The starting design was a nanobody (VHH) that had no well-defined position on its target, a bacterial DUF5615 domain-containing protein. All structures and changes in binding described here were predicted by computation, and none was measured.

Target sequence: MRFLLDNDMPDVVARVLVEAGHEVMLLRNVLPKKSVDSAVLDYATANALLLITCNRDDFIPLASTRAHSGLIILIRRRSRILECAKLLRLLESAGDSGLAGNINFA

Starting nanobody: EVQLVESGGGVVQPGGSLRLSCAASGFTGSIYIGYWYRQAAGIERELIASISRSGVTLYVDSVKGRFTISRDNSENTMYLQMNSLRAEDTGLYYCAADFLGDIDELEYWGQGTLVTVSS

A model of the two together, with the target as the first chain:
Amino acid sequence: MRFLLDNDMPDVVARVLVEAGHEVMLLRNVLPKKSVDSAVLDYATANALLLITCNRDDFIPLASTRAHSGLIILIRRRSRILECAKLLRLLESAGDSGLAGNINFA
Amino acid sequence: EVQLVESGGGVVQPGGSLRLSCAASGFTGSIYIGYWYRQAAGIERELIASISRSGVTLYVDSVKGRFTISRDNSENTMYLQMNSLRAEDTGLYYCAADFLGDIDELEYWGQGTLVTVSS
Repeated sequence: MRFLLDNDMPDVVARVLVEAGHEVMLLRNVLPKKSVDSAVLDYATANALLLITCNRDDFIPLASTRAHSGLIILIRRRSRILECAKLLRLLESAGDSGLAGNINFA
Repeated sequence: EVQLVESGGGVVQPGGSLRLSCAASGFTGSIYIGYWYRQAAGIERELIASISRSGVTLYVDSVKGRFTISRDNSENTMYLQMNSLRAEDTGLYYCAADFLGDIDELEYWGQGTLVTVSS
């Protein structure tokens, strides 16, 4: 799968996804630091990327009113390893069809 | 009546090894994600290792390289191989899992097995 990681994502999330065989793009590498959230979501959509973020309050409303390639909300947990384990669980259970164009929580 | 039962805990010298087992019973599905937690005295239970259905393993830094989580393809059993044990590894070790086909996505927990690392 191909992912765009929002700036609030821990570096370990990117590493885990790459080790699992996925393509990862970091938002800080492709858009200006001050980019508005609608531009971030539109970039992910234009490039067929699944957007991963912890910022549900800004992105869920945007995704509810515009086309997108998929949004994953990563729930903050007490452990980075638990956050990564729940993300991998979502990817394995939902697959491409469950994630594309949908809003999912990890 | 889903049950997870840990075994393999005991007393071992520093530098020694133990293999913990976690057997699941009382349900018709298979382990989806397997977890090992540990709890030292006076500390909150912490996740130390996990294994996905596809076999992807994750570890906290304090055990990486020393502990290995694995799962049995014959179903519903997982293991924690603990090598190069240290005094700070002393604690109660819990297995936990969620199961394929469990609509509630509940995590189920064992009762714990004690590991004591002492000279």

Residues are numbered sequentially along each chain, not by an antibody convention. Each candidate was made from the current lead, the best design up to that point, and compared with it.

The first candidate carried tyrosine in place of Ser54, in the nanobody's second binding loop, CDR2. What this mutation produced was weaker predicted binding. A small hydroxyl side chain had become a large aromatic one, but neither version could be placed reliably on the target, so no particular contact explained the loss.

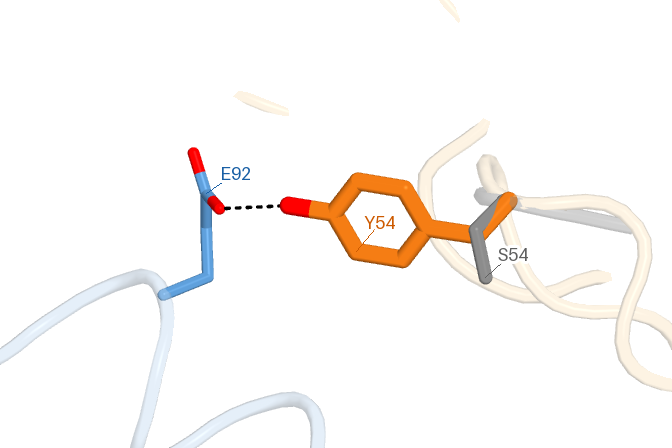
Tyrosine in place of Ser54 near target Glu92, with the old binder laid onto the new pose, the old side chain in gray, the new one in orange and the target residue in blue. Throughout, dashed lines are the polar contacts of just the one model drawn; the description keeps to bonds found in a majority of the models.

With glutamate in place of Val56, also in CDR2, the complex was predicted to hold together less tightly than that of the current lead. The pose remained uncertain. One possible reading was that a charged group suited this position less well than a small hydrophobic one.

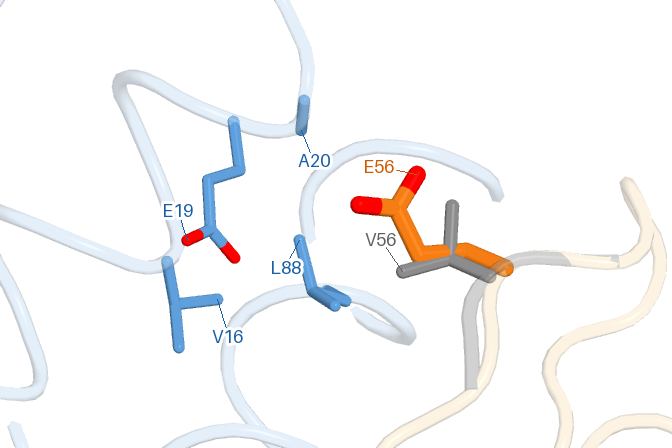
Glutamate in place of Val56, with target Val16, Glu19, Ala20 and Leu88.

As for tyrosine in place of Leu58, farther along CDR2, this candidate was modelled to bind the target more loosely. It exchanged a branched aliphatic side chain for a larger ring with a polar tip, again without yielding a dependable picture of the interface.

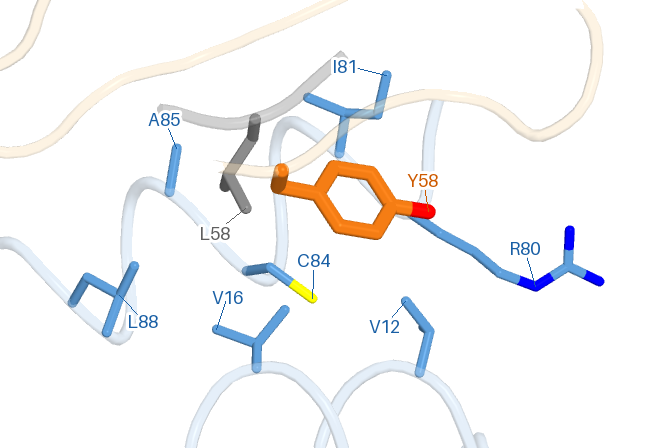
Tyrosine in place of Leu58, with target residues including Val16, Ile81, Cys84, Ala85 and Leu88.

The next candidate combined tryptophan in place of Leu58 with glutamate in place of Asp98, in CDR3. The pair produced weaker computed binding. Both side chains had grown, but with two mutations and no settled pose, the loss could not be assigned to either.

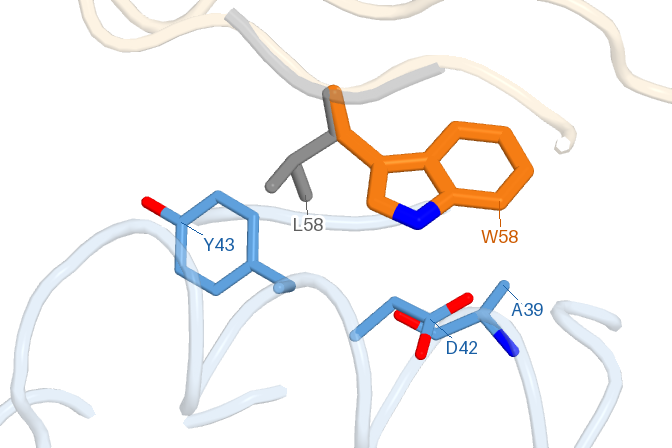
Tryptophan in place of Leu58, with target Ala39, Asp42 and Tyr43, and the old binder laid onto the new pose.

The variant with glutamate in place of Leu58 formed a looser predicted complex than the current lead. No trustworthy contacts were available to explain this. Since both a ring and an acid had fared worse as single mutations, position 58 appeared to prefer leucine's shape and nonpolar character. The starting design remained the lead.

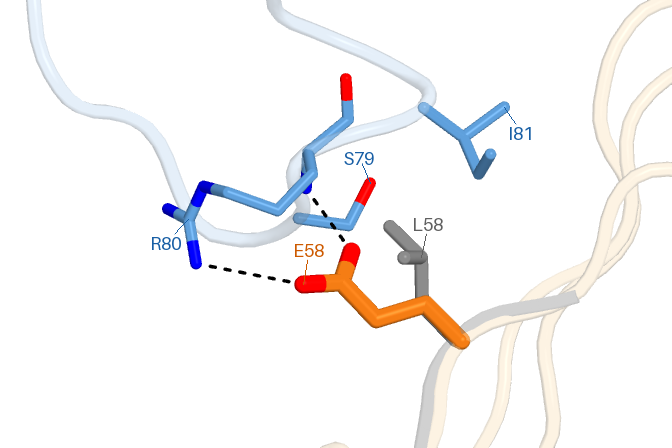
Glutamate in place of Leu58, with target Ser79, Arg80 and Ile81, and the old binder laid onto the new pose.

With glutamine in place of Tyr32, in CDR1, the nanobody was predicted to bind far more tightly. It now adopted a well-defined pose, in which Gln32 lay against Arg89 on a target helix. A slender, flexible amide may have fitted beside the long arginine more easily than a rigid ring, although the uncertain earlier pose prevented a direct comparison. This candidate became the current lead.

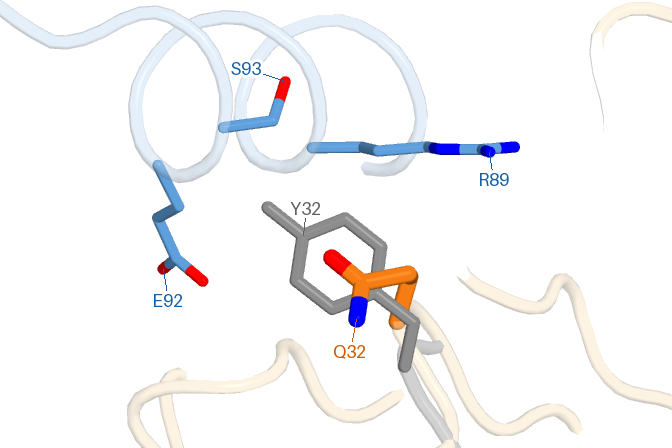
Glutamine in place of Tyr32, with target Arg89, Glu92 and Ser93.

Two CDR3 mutations followed, serine in place of Asp104 and aspartate in place of Glu105. What they produced was tighter predicted binding. Asp104 had made no consistent contact, whereas the backbone of Ser104 hydrogen-bonded to target Arg89. Glu105 had formed a salt bridge with target Arg77, and the shorter Asp105 paired with both Arg77 and Lys86.

Elsewhere in the binder, Gln32 gained a hydrogen bond to the backbone of target Arg89, the Phe99 backbone lost its bond to that arginine, and Ile33 drew away from target Ala85 and Lys86. The loop seemed to have found a better fit to this basic patch, though neither mutation could be credited alone. Both were carried forward.

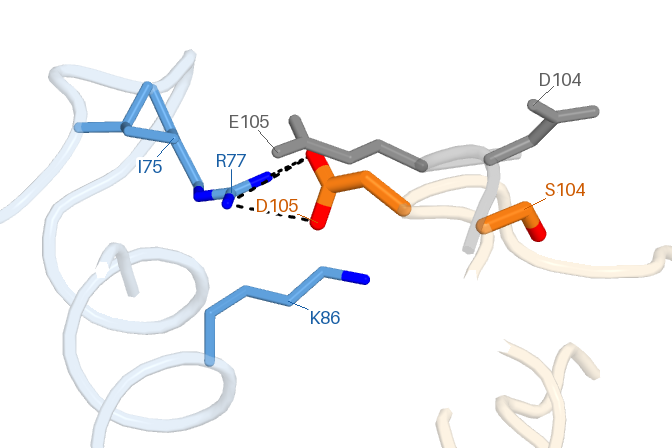
Serine in place of Asp104 and aspartate in place of Glu105, with target Ile75, Arg77 and Lys86.

The complex with valine in place of Asp98 and tyrosine in place of Ser104 was computed to be far weaker than that of the current lead. Asp98 had formed salt bridges with target Lys86 and Arg89 while resting against the latter, but valine only grazed the arginine. Tyr104 lost the backbone hydrogen bond that serine had made.

Binder Gln32 and Asp102 also lost hydrogen bonds to Arg89, and Tyr35 lost its packing against target Leu82. New contacts, from Asp105 to target Arg89 and from Ile33 to target Ala85, did not compensate. Removing an acid that served two positive charges was a plausible cause, but this pair did not isolate it.

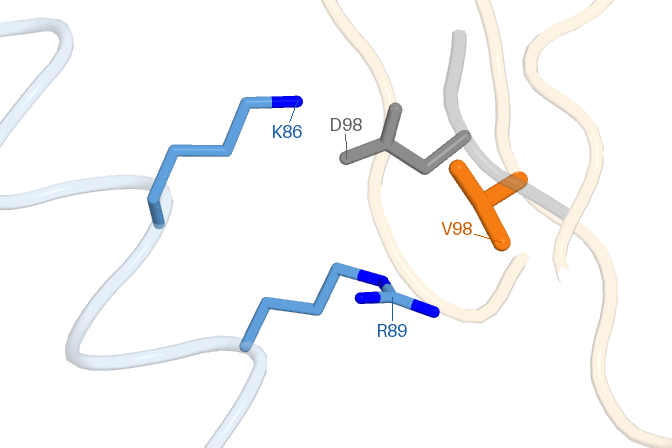
Valine in place of Asp98, with target Lys86 and Arg89.

As for histidine in place of Tyr59, in CDR2, together with glutamine in place of Asp105, this candidate was predicted to bind about as well as the current lead. Either ring at position 59 only brushed target Ile81, while neutral Gln105 gave up both of aspartate's salt bridges. Binder Asp98 lost its bridge to target Lys86, and Gln32 and Asp102 lost hydrogen bonds to target Arg89.

In exchange, framework Glu44 paired with target Arg78 and Ile33 settled against target Ala85. These gains may have offset the losses, or the Asp105 bridges may have been worth less than they looked. The lead was unchanged.

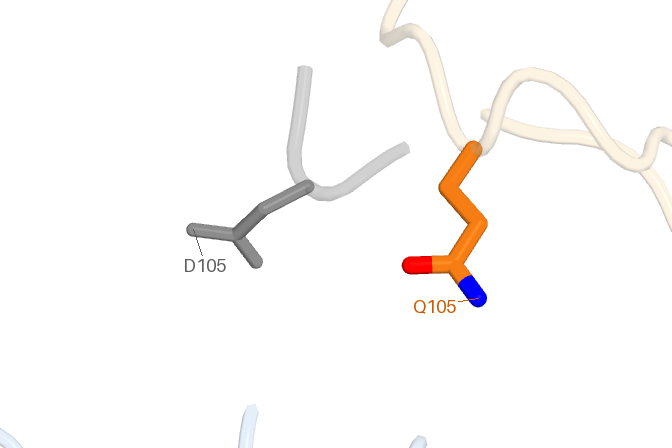
Glutamine in place of Asp105, with the old binder laid onto the new pose and no target residue close enough to draw.

Tryptophan in place of Tyr35, in CDR1, produced much weaker modelled binding. The tyrosine had done two jobs, packing against target Leu82 and hydrogen-bonding to Lys86. With tryptophan, the nanobody no longer had a reliable pose. The larger indole, which also lacks the hydroxyl, probably could not fit the same space.

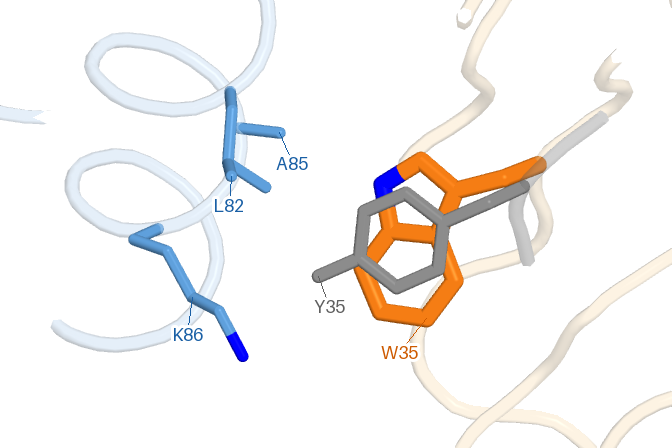
Tryptophan in place of Tyr35, with target Leu82, Ala85 and Lys86.

The variant with threonine in place of Asp98 was predicted to form a far weaker complex than the current lead. Where aspartate had bridged target Lys86 and Arg89, threonine offered no charge, and the binding position became uncertain. Because this mutation stood alone, it supported the inference that the carboxylate helped to anchor the interface.

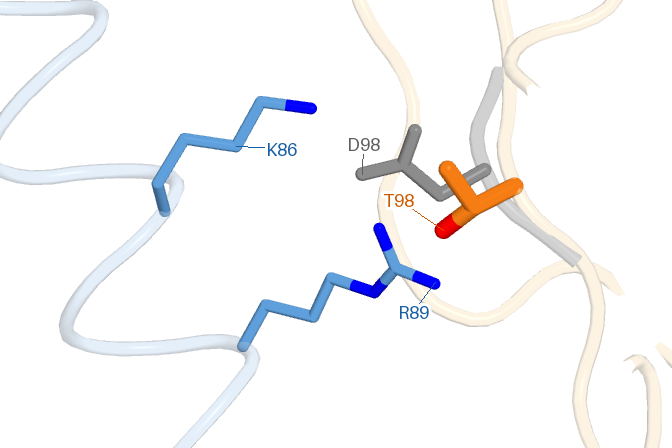
Threonine in place of Asp98, with target Lys86 and Arg89.

Given leucine in place of Arg53 and arginine in place of Ser54, both in CDR2, the nanobody was expected to bind more tightly. Both positions kept their backbone hydrogen bonds to target Glu92. The serine's side-chain bond to that glutamate disappeared, and Arg54 lay against it instead. Binder Ser52 gained packing against target Leu88 and Glu44 gained a salt bridge with target Arg78, while Gln32 lost its bond to the Arg89 backbone.

Shifting the positive charge along by one position may have seated the loop better around the acidic Glu92, but the two mutations were not tested separately. Both were kept in the new lead.

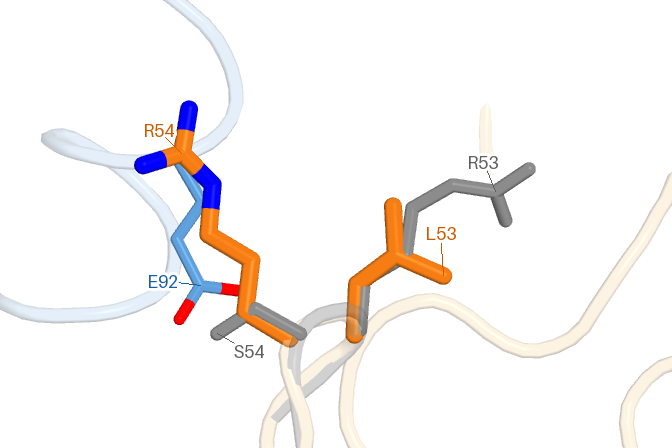
Leucine in place of Arg53 and arginine in place of Ser54, with target Glu92.

What phenylalanine in place of Leu53 and serine in place of Asp98 produced together was weaker predicted binding. Position 53 retained its backbone bond to target Glu92. Ser98 hydrogen-bonded to target Arg89 but could form neither of aspartate's salt bridges. The backbones of binder Asp102 and Ser104 let go of Arg89, and Ser52 left target Leu88, although Ile33 gained contact with Ala85. The missing charge was the likelier cause, given the threonine result, but a cost from phenylalanine could not be excluded.

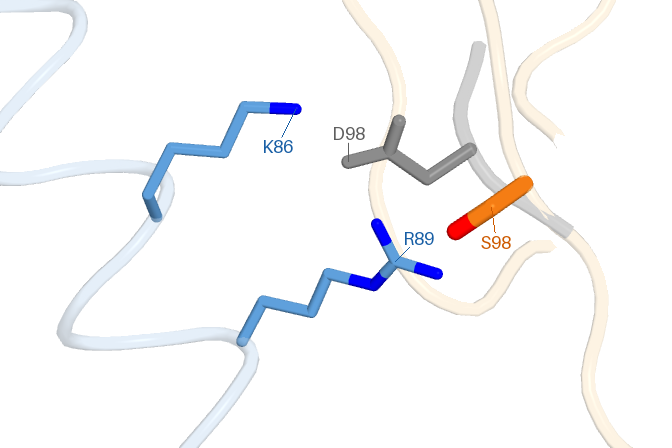
Serine in place of Asp98, with target Lys86 and Arg89.

Another candidate had tyrosine in place of Gln32 and, in CDR2, methionine in place of Ser50. Its complex was modelled as less tight than that of the current lead. Gln32 had both touched and hydrogen-bonded to target Arg89, whereas tyrosine packed against Arg89 and Glu92 without that bond. Met50 pressed against target Ile81 and Ala85, which serine had scarcely reached.

The binder also gained packing from Tyr35 to target Ala85 and from Val56 to target Val16, plus a salt bridge from Arg54 to Glu92. However, Ser52 and Leu53 lost their hydrogen bonds to Glu92, and Ser52 its contact with Leu88. The added packing apparently did not repay the lost hydrogen bonds. The earlier result at position 32 cast suspicion on tyrosine, leaving methionine's own effect unknown.

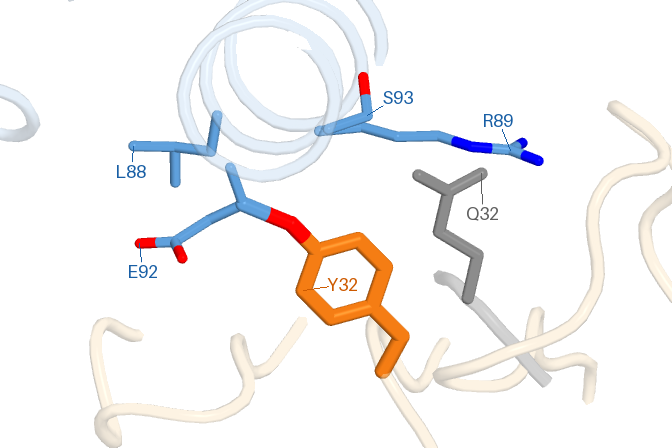
Tyrosine in place of Gln32, with target Leu88, Arg89, Glu92 and Ser93.

With tryptophan in place of Ile33, in CDR1, the nanobody was predicted to bind far more loosely. Isoleucine had rested against target Arg89, and the tryptophan variant could not be positioned with confidence. As at position 35, there was probably too little room for so large a ring.

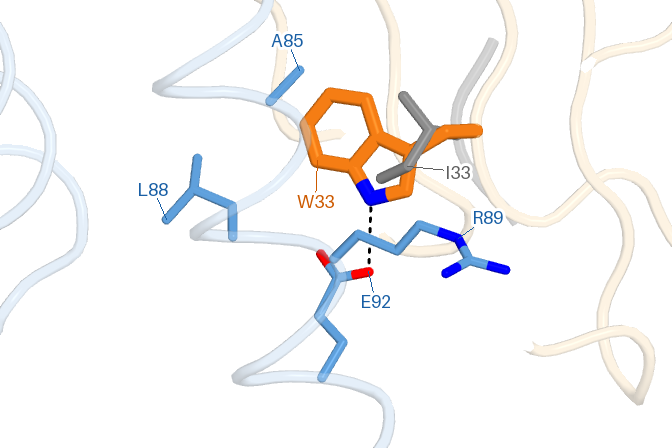
Tryptophan in place of Ile33, with target Ala85, Leu88, Arg89 and Glu92.

Glutamate in place of Asp98, this time alone, produced weaker computed binding. The salt bridges to target Lys86 and Arg89 survived, but the packing against Arg89 did not. Binder Gln32 and Asp102 lost their hydrogen bonds to that arginine and Ser52 lost contact with target Leu88, while Ile33 gained contact with Ala85. Charge alone therefore seemed insufficient, since one extra methylene was apparently enough to disturb the surrounding network.

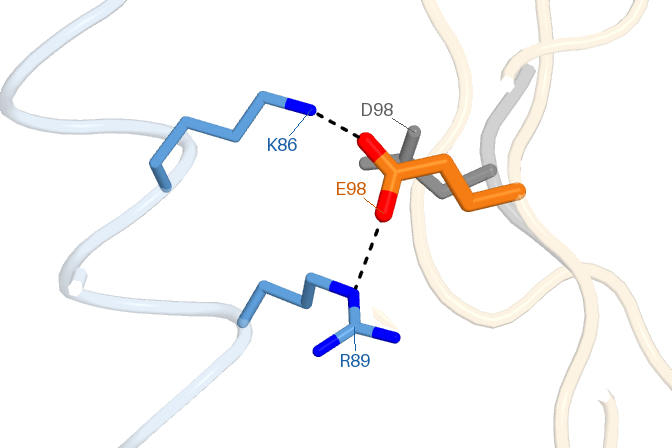
Glutamate in place of Asp98, with target Lys86 and Arg89.

The best design overall differed from the start by carrying Gln32, Leu53, Arg54, Ser104 and Asp105. It had a well-defined modelled interface and was predicted to bind far more tightly than the starting nanobody.

Final nanobody: EVQLVESGGGVVQPGGSLRLSCAASGFTGSIQIGYWYRQAAGIERELIASISLRGVTLYVDSVKGRFTISRDNSENTMYLQMNSLRAEDTGLYYCAADFLGDISDLEYWGQGTLVTVSS

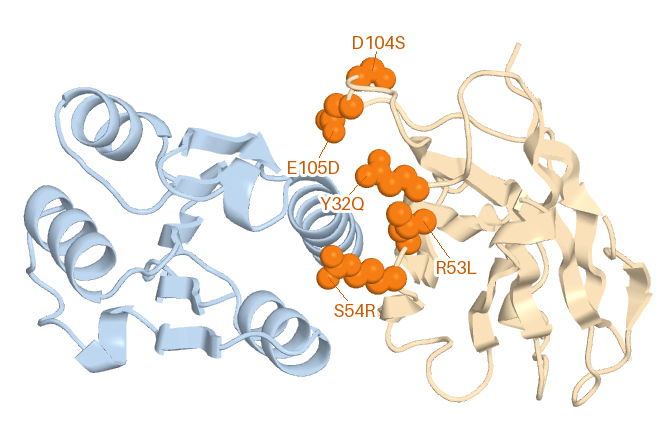
The whole final complex, with the target in pale blue, the binder in pale orange and the side chains that differ from the start as orange spheres.

Taken together, the predictions favored a binder that met the target's Lys86 and Arg89 with precisely placed acidic and polar groups. The clearest preferences were for aspartate at position 98, where both charge and length appeared to matter, and for glutamine over tyrosine at 32. Binder Ile33 and the backbones of Asp102 and Ser104 completed the surroundings of Arg89, while Asp105 and Glu107 paired with Lys86. Asp105 and Glu44 also reached the target's loop arginines, Arg77 and Arg78 respectively, although the charge at 105 appeared less essential than that at 98.

Beside this charged patch, the favored design covered the target's nonpolar surface with side chains of moderate size. Binder Leu58 lay against target Val16, Ile81, Cys84, Ala85 and Leu88, supported by Val56 on Leu88, framework Leu47 on Ile81 and Leu82, and Tyr35 on Leu82. Target Glu92 was held by Ser52 and the backbones of positions 53 and 54, where leucine and arginine were preferred as a pair. The predictions argued against tryptophan at 33 or 35, glutamate at 56 or 58, tyrosine at 32 or 58, and neutralizing or lengthening the aspartate at 98.